# A nanobody against a bacterial pyridoxamine 5'-phosphate oxidase N-terminal domain-containing protein

Target: MDLLNHAARAALTAGHLAHLVTLDPDGAPQVSIVWTGLDADEIVTGHLFATKKVRNCERDPRVAISLETGGRNEMGLDNYLVVHGTARIQEGGAPELLQRLAAVYLGPGVPFPPMPDPPPGFVLRTSPTRVLGVGPWGV

Starting nanobody, numbered sequentially along the chain: QLQLVESGGGLVQAGGSMRLSCAASGSIIDDFMGWHRQAPGKQRELVAAIIEENWYYDDSVKGRFTISRDNTKNTVYLQMNSLKVEDTAVYYCARIREVQTRPDYWGQGTQVTVSS

Every structure and outcome here is a computed prediction, not a laboratory measurement.

## The CDR2 and CDR3 loops

Q: What is the expected effect on binding of the nanobody mutations I51Y and Q100V?

A: They are expected to diminish binding greatly. In the starting design, binder I51 rests on target F49, while binder Q100 meets target L98 and F112 and hydrogen-bonds to the G46 backbone. The double mutant cannot be placed reliably, and neither mutation can be blamed alone.

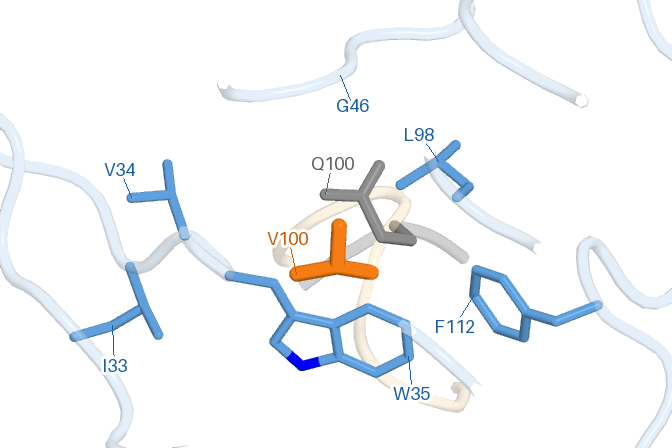
Q100V, with the old side chain gray, the new one orange, and target residues including W35, G46, L98 and F112 blue. These views use one predicted model apiece and draw its polar contacts as dashes; the text counts only contacts that most of the models share.

Q: Would the nanobody bind better or worse after Q100D alone?

A: Much better, by prediction, so Q100D is carried forward. The aspartate gives up target G46 and L98, keeps F112 and adds W35, while binder T101 gains target P114. A shorter polar side chain may let CDR3 settle more comfortably against this surface.

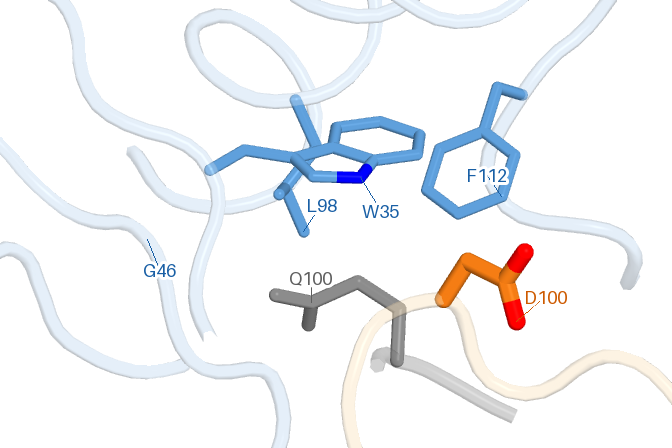
Q100D beside target W35, G46, L98 and F112.

## CDR2 and the target surface from F49 to R55

Q: How does E52A affect affinity?

A: Predicted affinity falls far below that of the best design so far. Binder E52 lies against target T51 and K52, hydrogen-bonds to the K52 backbone and forms a salt bridge with R55. Alanine lacks the reach and charge for these, and new contacts from binder F32 and I51 apparently cannot compensate.

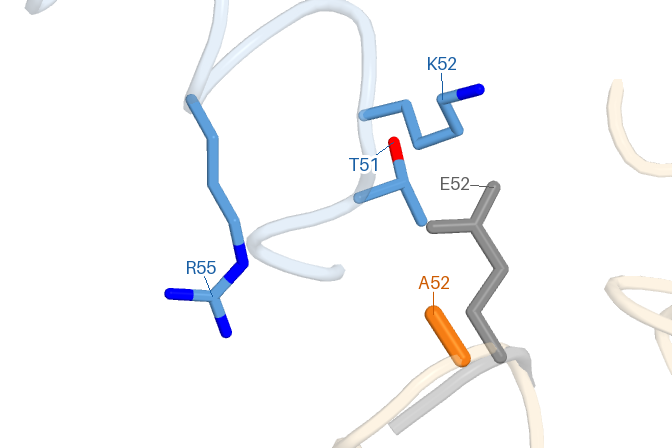
E52A beside target T51, K52 and R55.

Q: Is E52S with Y56F harmful or helpful to the complex?

A: Very harmful, as modelled. Serine cannot replace the salt bridge to target R55, and phenylalanine removes the hydroxyl from binder Y56, which sits against target F49 and M115. No dependable binding arrangement emerges, and each mutation's share is unknown.

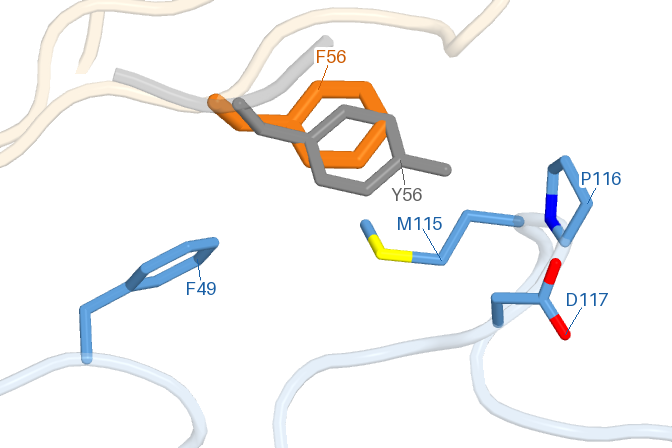
Y56F beside target F49, M115, P116 and D117.

Q: Does N54Q improve binding, or is it a liability?

A: It is a large predicted liability. Glutamine keeps the hydrogen bond to the target A50 backbone but leans on A50 instead of F49, and binder T101 loses target P114. The extra methylene may be more than this site accommodates.

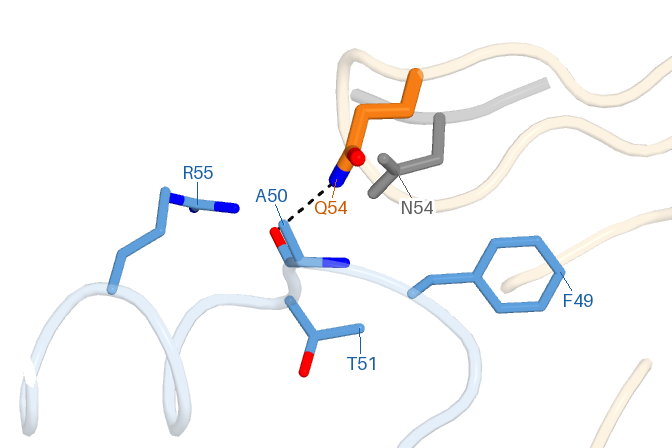
N54Q beside target F49, A50, T51 and R55.

Q: What effect should E53Y with Y56I have on binding?

A: They are expected to weaken it severely. Beforehand, binder E53 just grazes target R55, and binder Y56 contacts target F49 and M115. The mutant finds no convincing position on the target; the lost charge, the lost ring or the added bulk at 53 could each contribute.

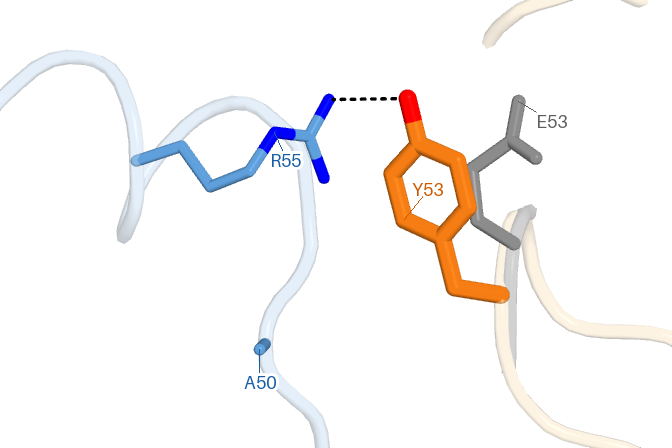
E53Y beside target A50 and R55.

## CDR3 between a nonpolar loop and a lysine

Q: Would binding be better or worse after T101M and R102K?

A: Better, according to the prediction, and both join the best design so far. Methionine keeps threonine's contact with target P114 and adds F112, which binder D100 largely releases. Binder K102 drops arginine's contact with target L106. A flexible nonpolar side chain plausibly suits the F112 loop, but neither mutation is tested alone.

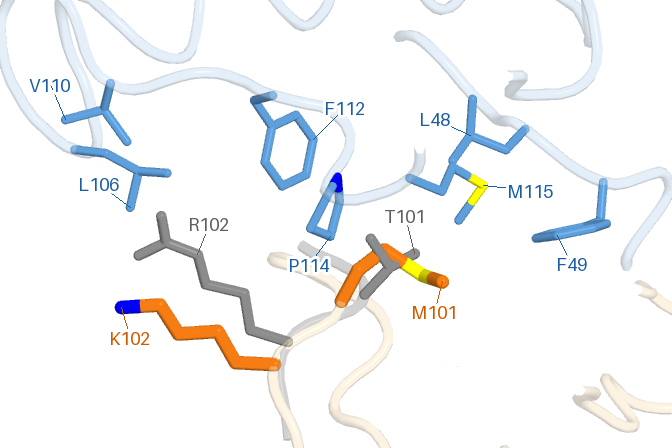
T101M and R102K among target residues including L106, F112, P114 and M115.

Q: What does E98Y do to affinity?

A: Computed affinity decreases sharply. Binder E98 forms a salt bridge with target K53, whereas tyrosine merely lies against K53 and T51. Binder V99 also loses target V34, and binder M101 trades target F112 for F49, suggesting that the ring disturbs CDR3 as well as removing a charge pair.

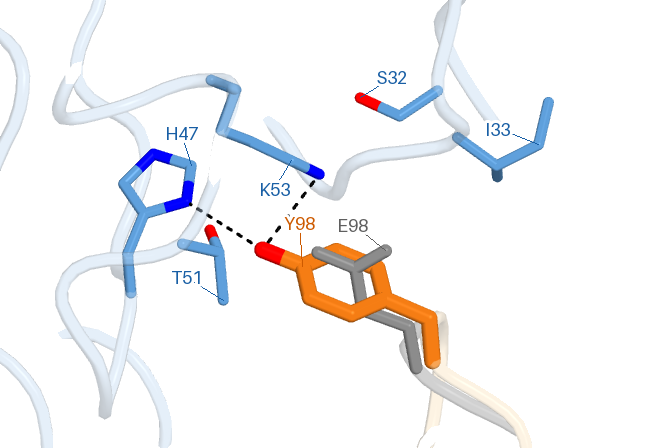
E98Y among target residues including I33, T51 and K53.

## Around the target's aromatic residues F49, W35 and F112

Q: Is W55T, in CDR2, harmful or helpful to the complex?

A: Helpful, as modelled, and it is carried forward. The tryptophan has no consistent target contact, and threonine only brushes target F49. Elsewhere, binder F32, I51 and M101 gain target F49, T51 and L48, respectively. The benefit is probably indirect, with the smaller residue letting the loops sit closer.

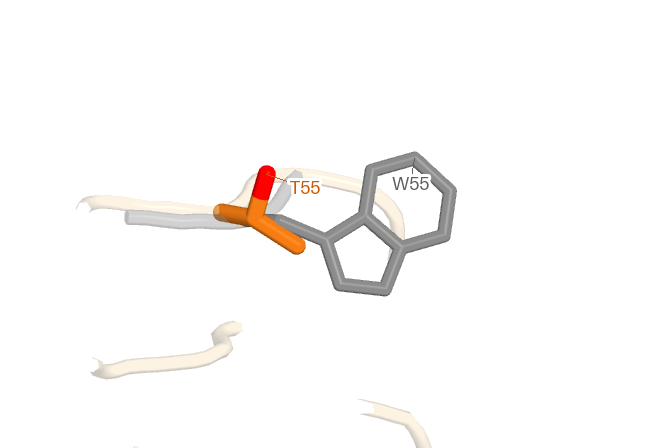
W55T, with no target residue near enough to be drawn.

Q: Do D30E and I51N together improve binding, or are they a liability?

A: They are a serious liability for predicted binding. Binder E30, in CDR1, preserves the salt bridge with target K52, but N51 only skims target F49 and T51, where isoleucine fits snugly. Binder E52 also loses its hold on target T51 and K52. This points toward the polar replacement at 51, though the pair is not separated.

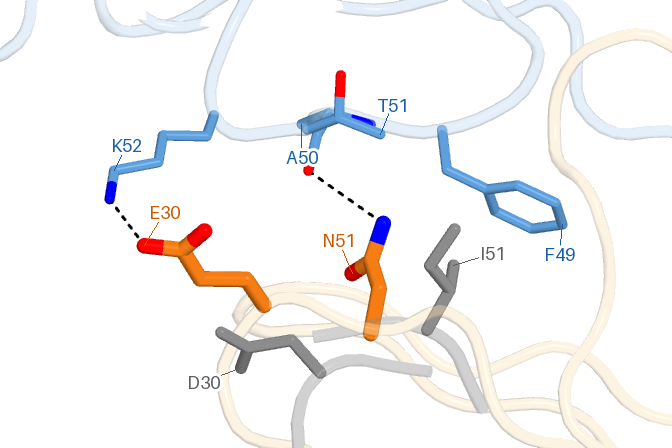
I51N and D30E beside target F49, A50, T51 and K52.

Q: What is the expected effect of D100L, in CDR3?

A: Binding is expected to be far weaker. Both side chains only graze target W35, L106 and F112, with leucine also brushing P114. Binder Y56 gains a hydrogen bond to the target P116 backbone, but binder V99 loses target V34, and binder M101 loses target F112 and M115. Leucine may displace its neighbors without fitting well itself.

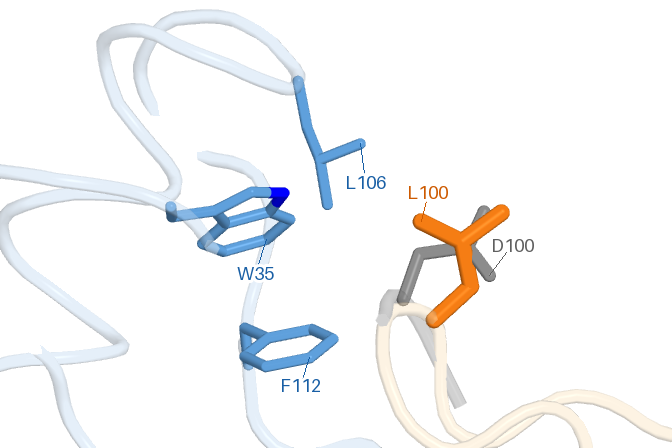
D100L beside target W35, L106 and F112.

Q: Would the nanobody bind better or worse after F32L, in CDR1?

A: Neither; predicted binding is similar, and the best design so far keeps F32. Phenylalanine rests against target F49, while leucine hardly reaches it, so this contact seems to contribute little.

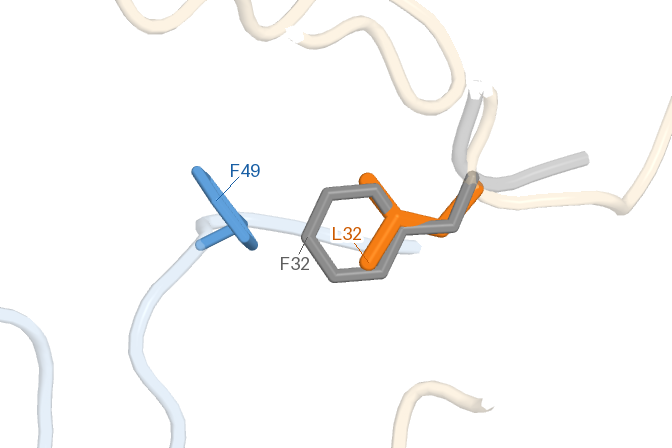
F32L beside target F49.

Q: How does affinity respond to D100I?

A: Modelled affinity decreases. Isoleucine leaves target W35 and makes only glancing contact with L106, F112 and P114. Binder L46 gains target M115 and binder Y56 bonds to the target P116 backbone, but binder V99 and M101 lose target V34 and M115, respectively. As with leucine, nonpolar bulk appears to unsettle CDR3.

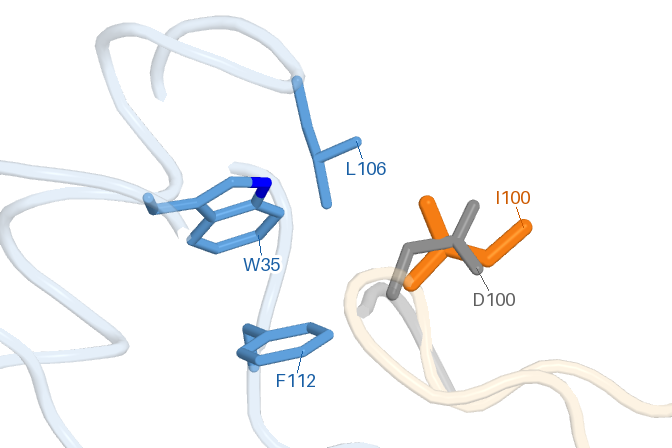
D100I beside target W35, L106 and F112.

Q: Is N54S harmful or helpful to the complex?

A: Neither; it is predicted to be roughly neutral, and N54 stays. Serine remains against target F49 but loses A50, including the backbone hydrogen bond. Glutamine keeps that bond and fares far worse, so compact size and the F49 contact seem to matter more.

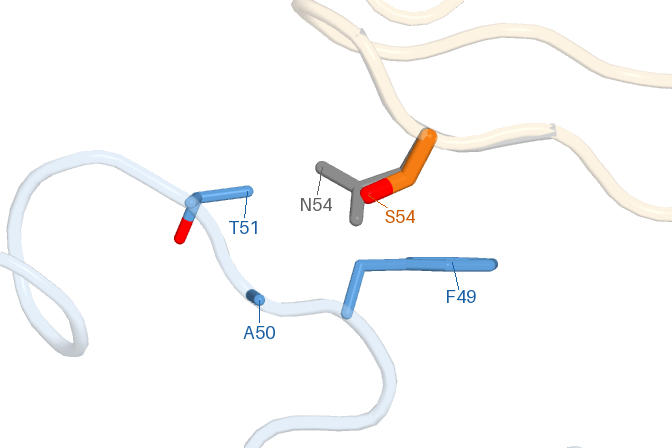
N54S beside target F49, A50 and T51.

Q: Does D100N improve binding, or is it a liability?

A: Neither; computed binding is about the same, and D100 stays. Asparagine makes the same light contacts with target W35, L106 and F112. The position seems to call for a short polar side chain, with or without a charge.

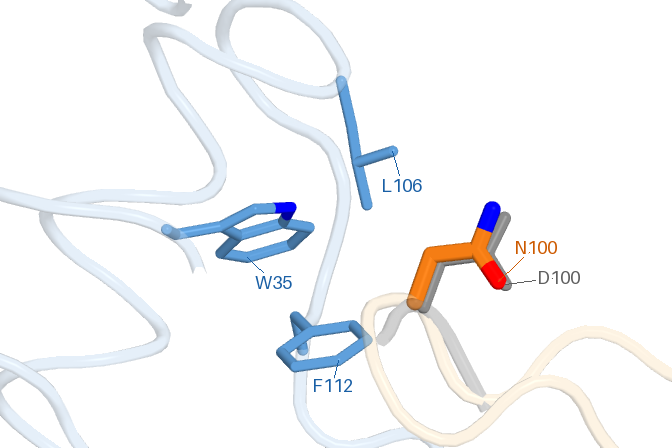
D100N beside target W35, L106 and F112.

## The whole interface

The best design overall carries W55T, Q100D, T101M and R102K. Its interface is modelled confidently, and it is predicted to bind far better than the starting nanobody.

Its sequence: QLQLVESGGGLVQAGGSMRLSCAASGSIIDDFMGWHRQAPGKQRELVAAIIEENTYYDDSVKGRFTISRDNTKNTVYLQMNSLKVEDTAVYYCARIREVDMKPDYWGQGTQVTVSS

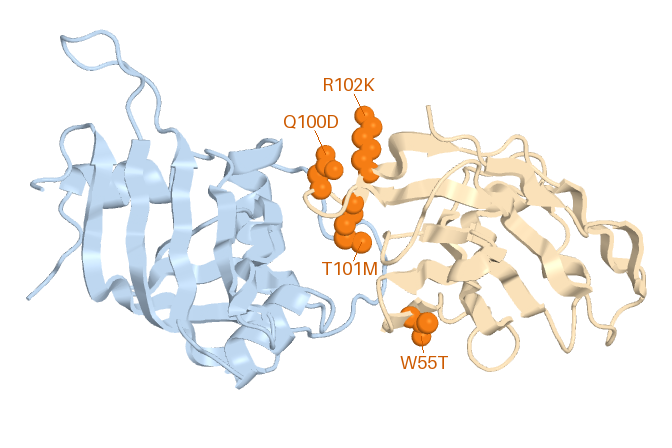
The whole complex, with the target pale blue, the binder pale orange and side chains that differ from the start as orange spheres.

The predictions favor a binder that answers the target's basic residues with acidic ones. The clearest cases are binder E52 against target R55 and binder E98 against target K53. Binder D30 and E53 add salt bridges to target K52 and R55, though their individual worth is untested.

They also favor nonpolar contact around target F49 and the F112 to M115 loop, supplied by isoleucine at binder position 51, tyrosine at 56 and methionine at 101, each changed only alongside another mutation. Binder V99 covers target I33, V34 and W35, and binder position 32 accepts phenylalanine or leucine.

Beside these contacts, compact polar residues do best in the predictions: asparagine or serine at binder position 54, threonine in place of tryptophan at 55, and aspartate or asparagine at 100. The changes to avoid are removing the acid at 52 or 98, lengthening 54, placing glutamine, leucine or isoleucine at 100 and, less certainly, replacing I51 or Y56.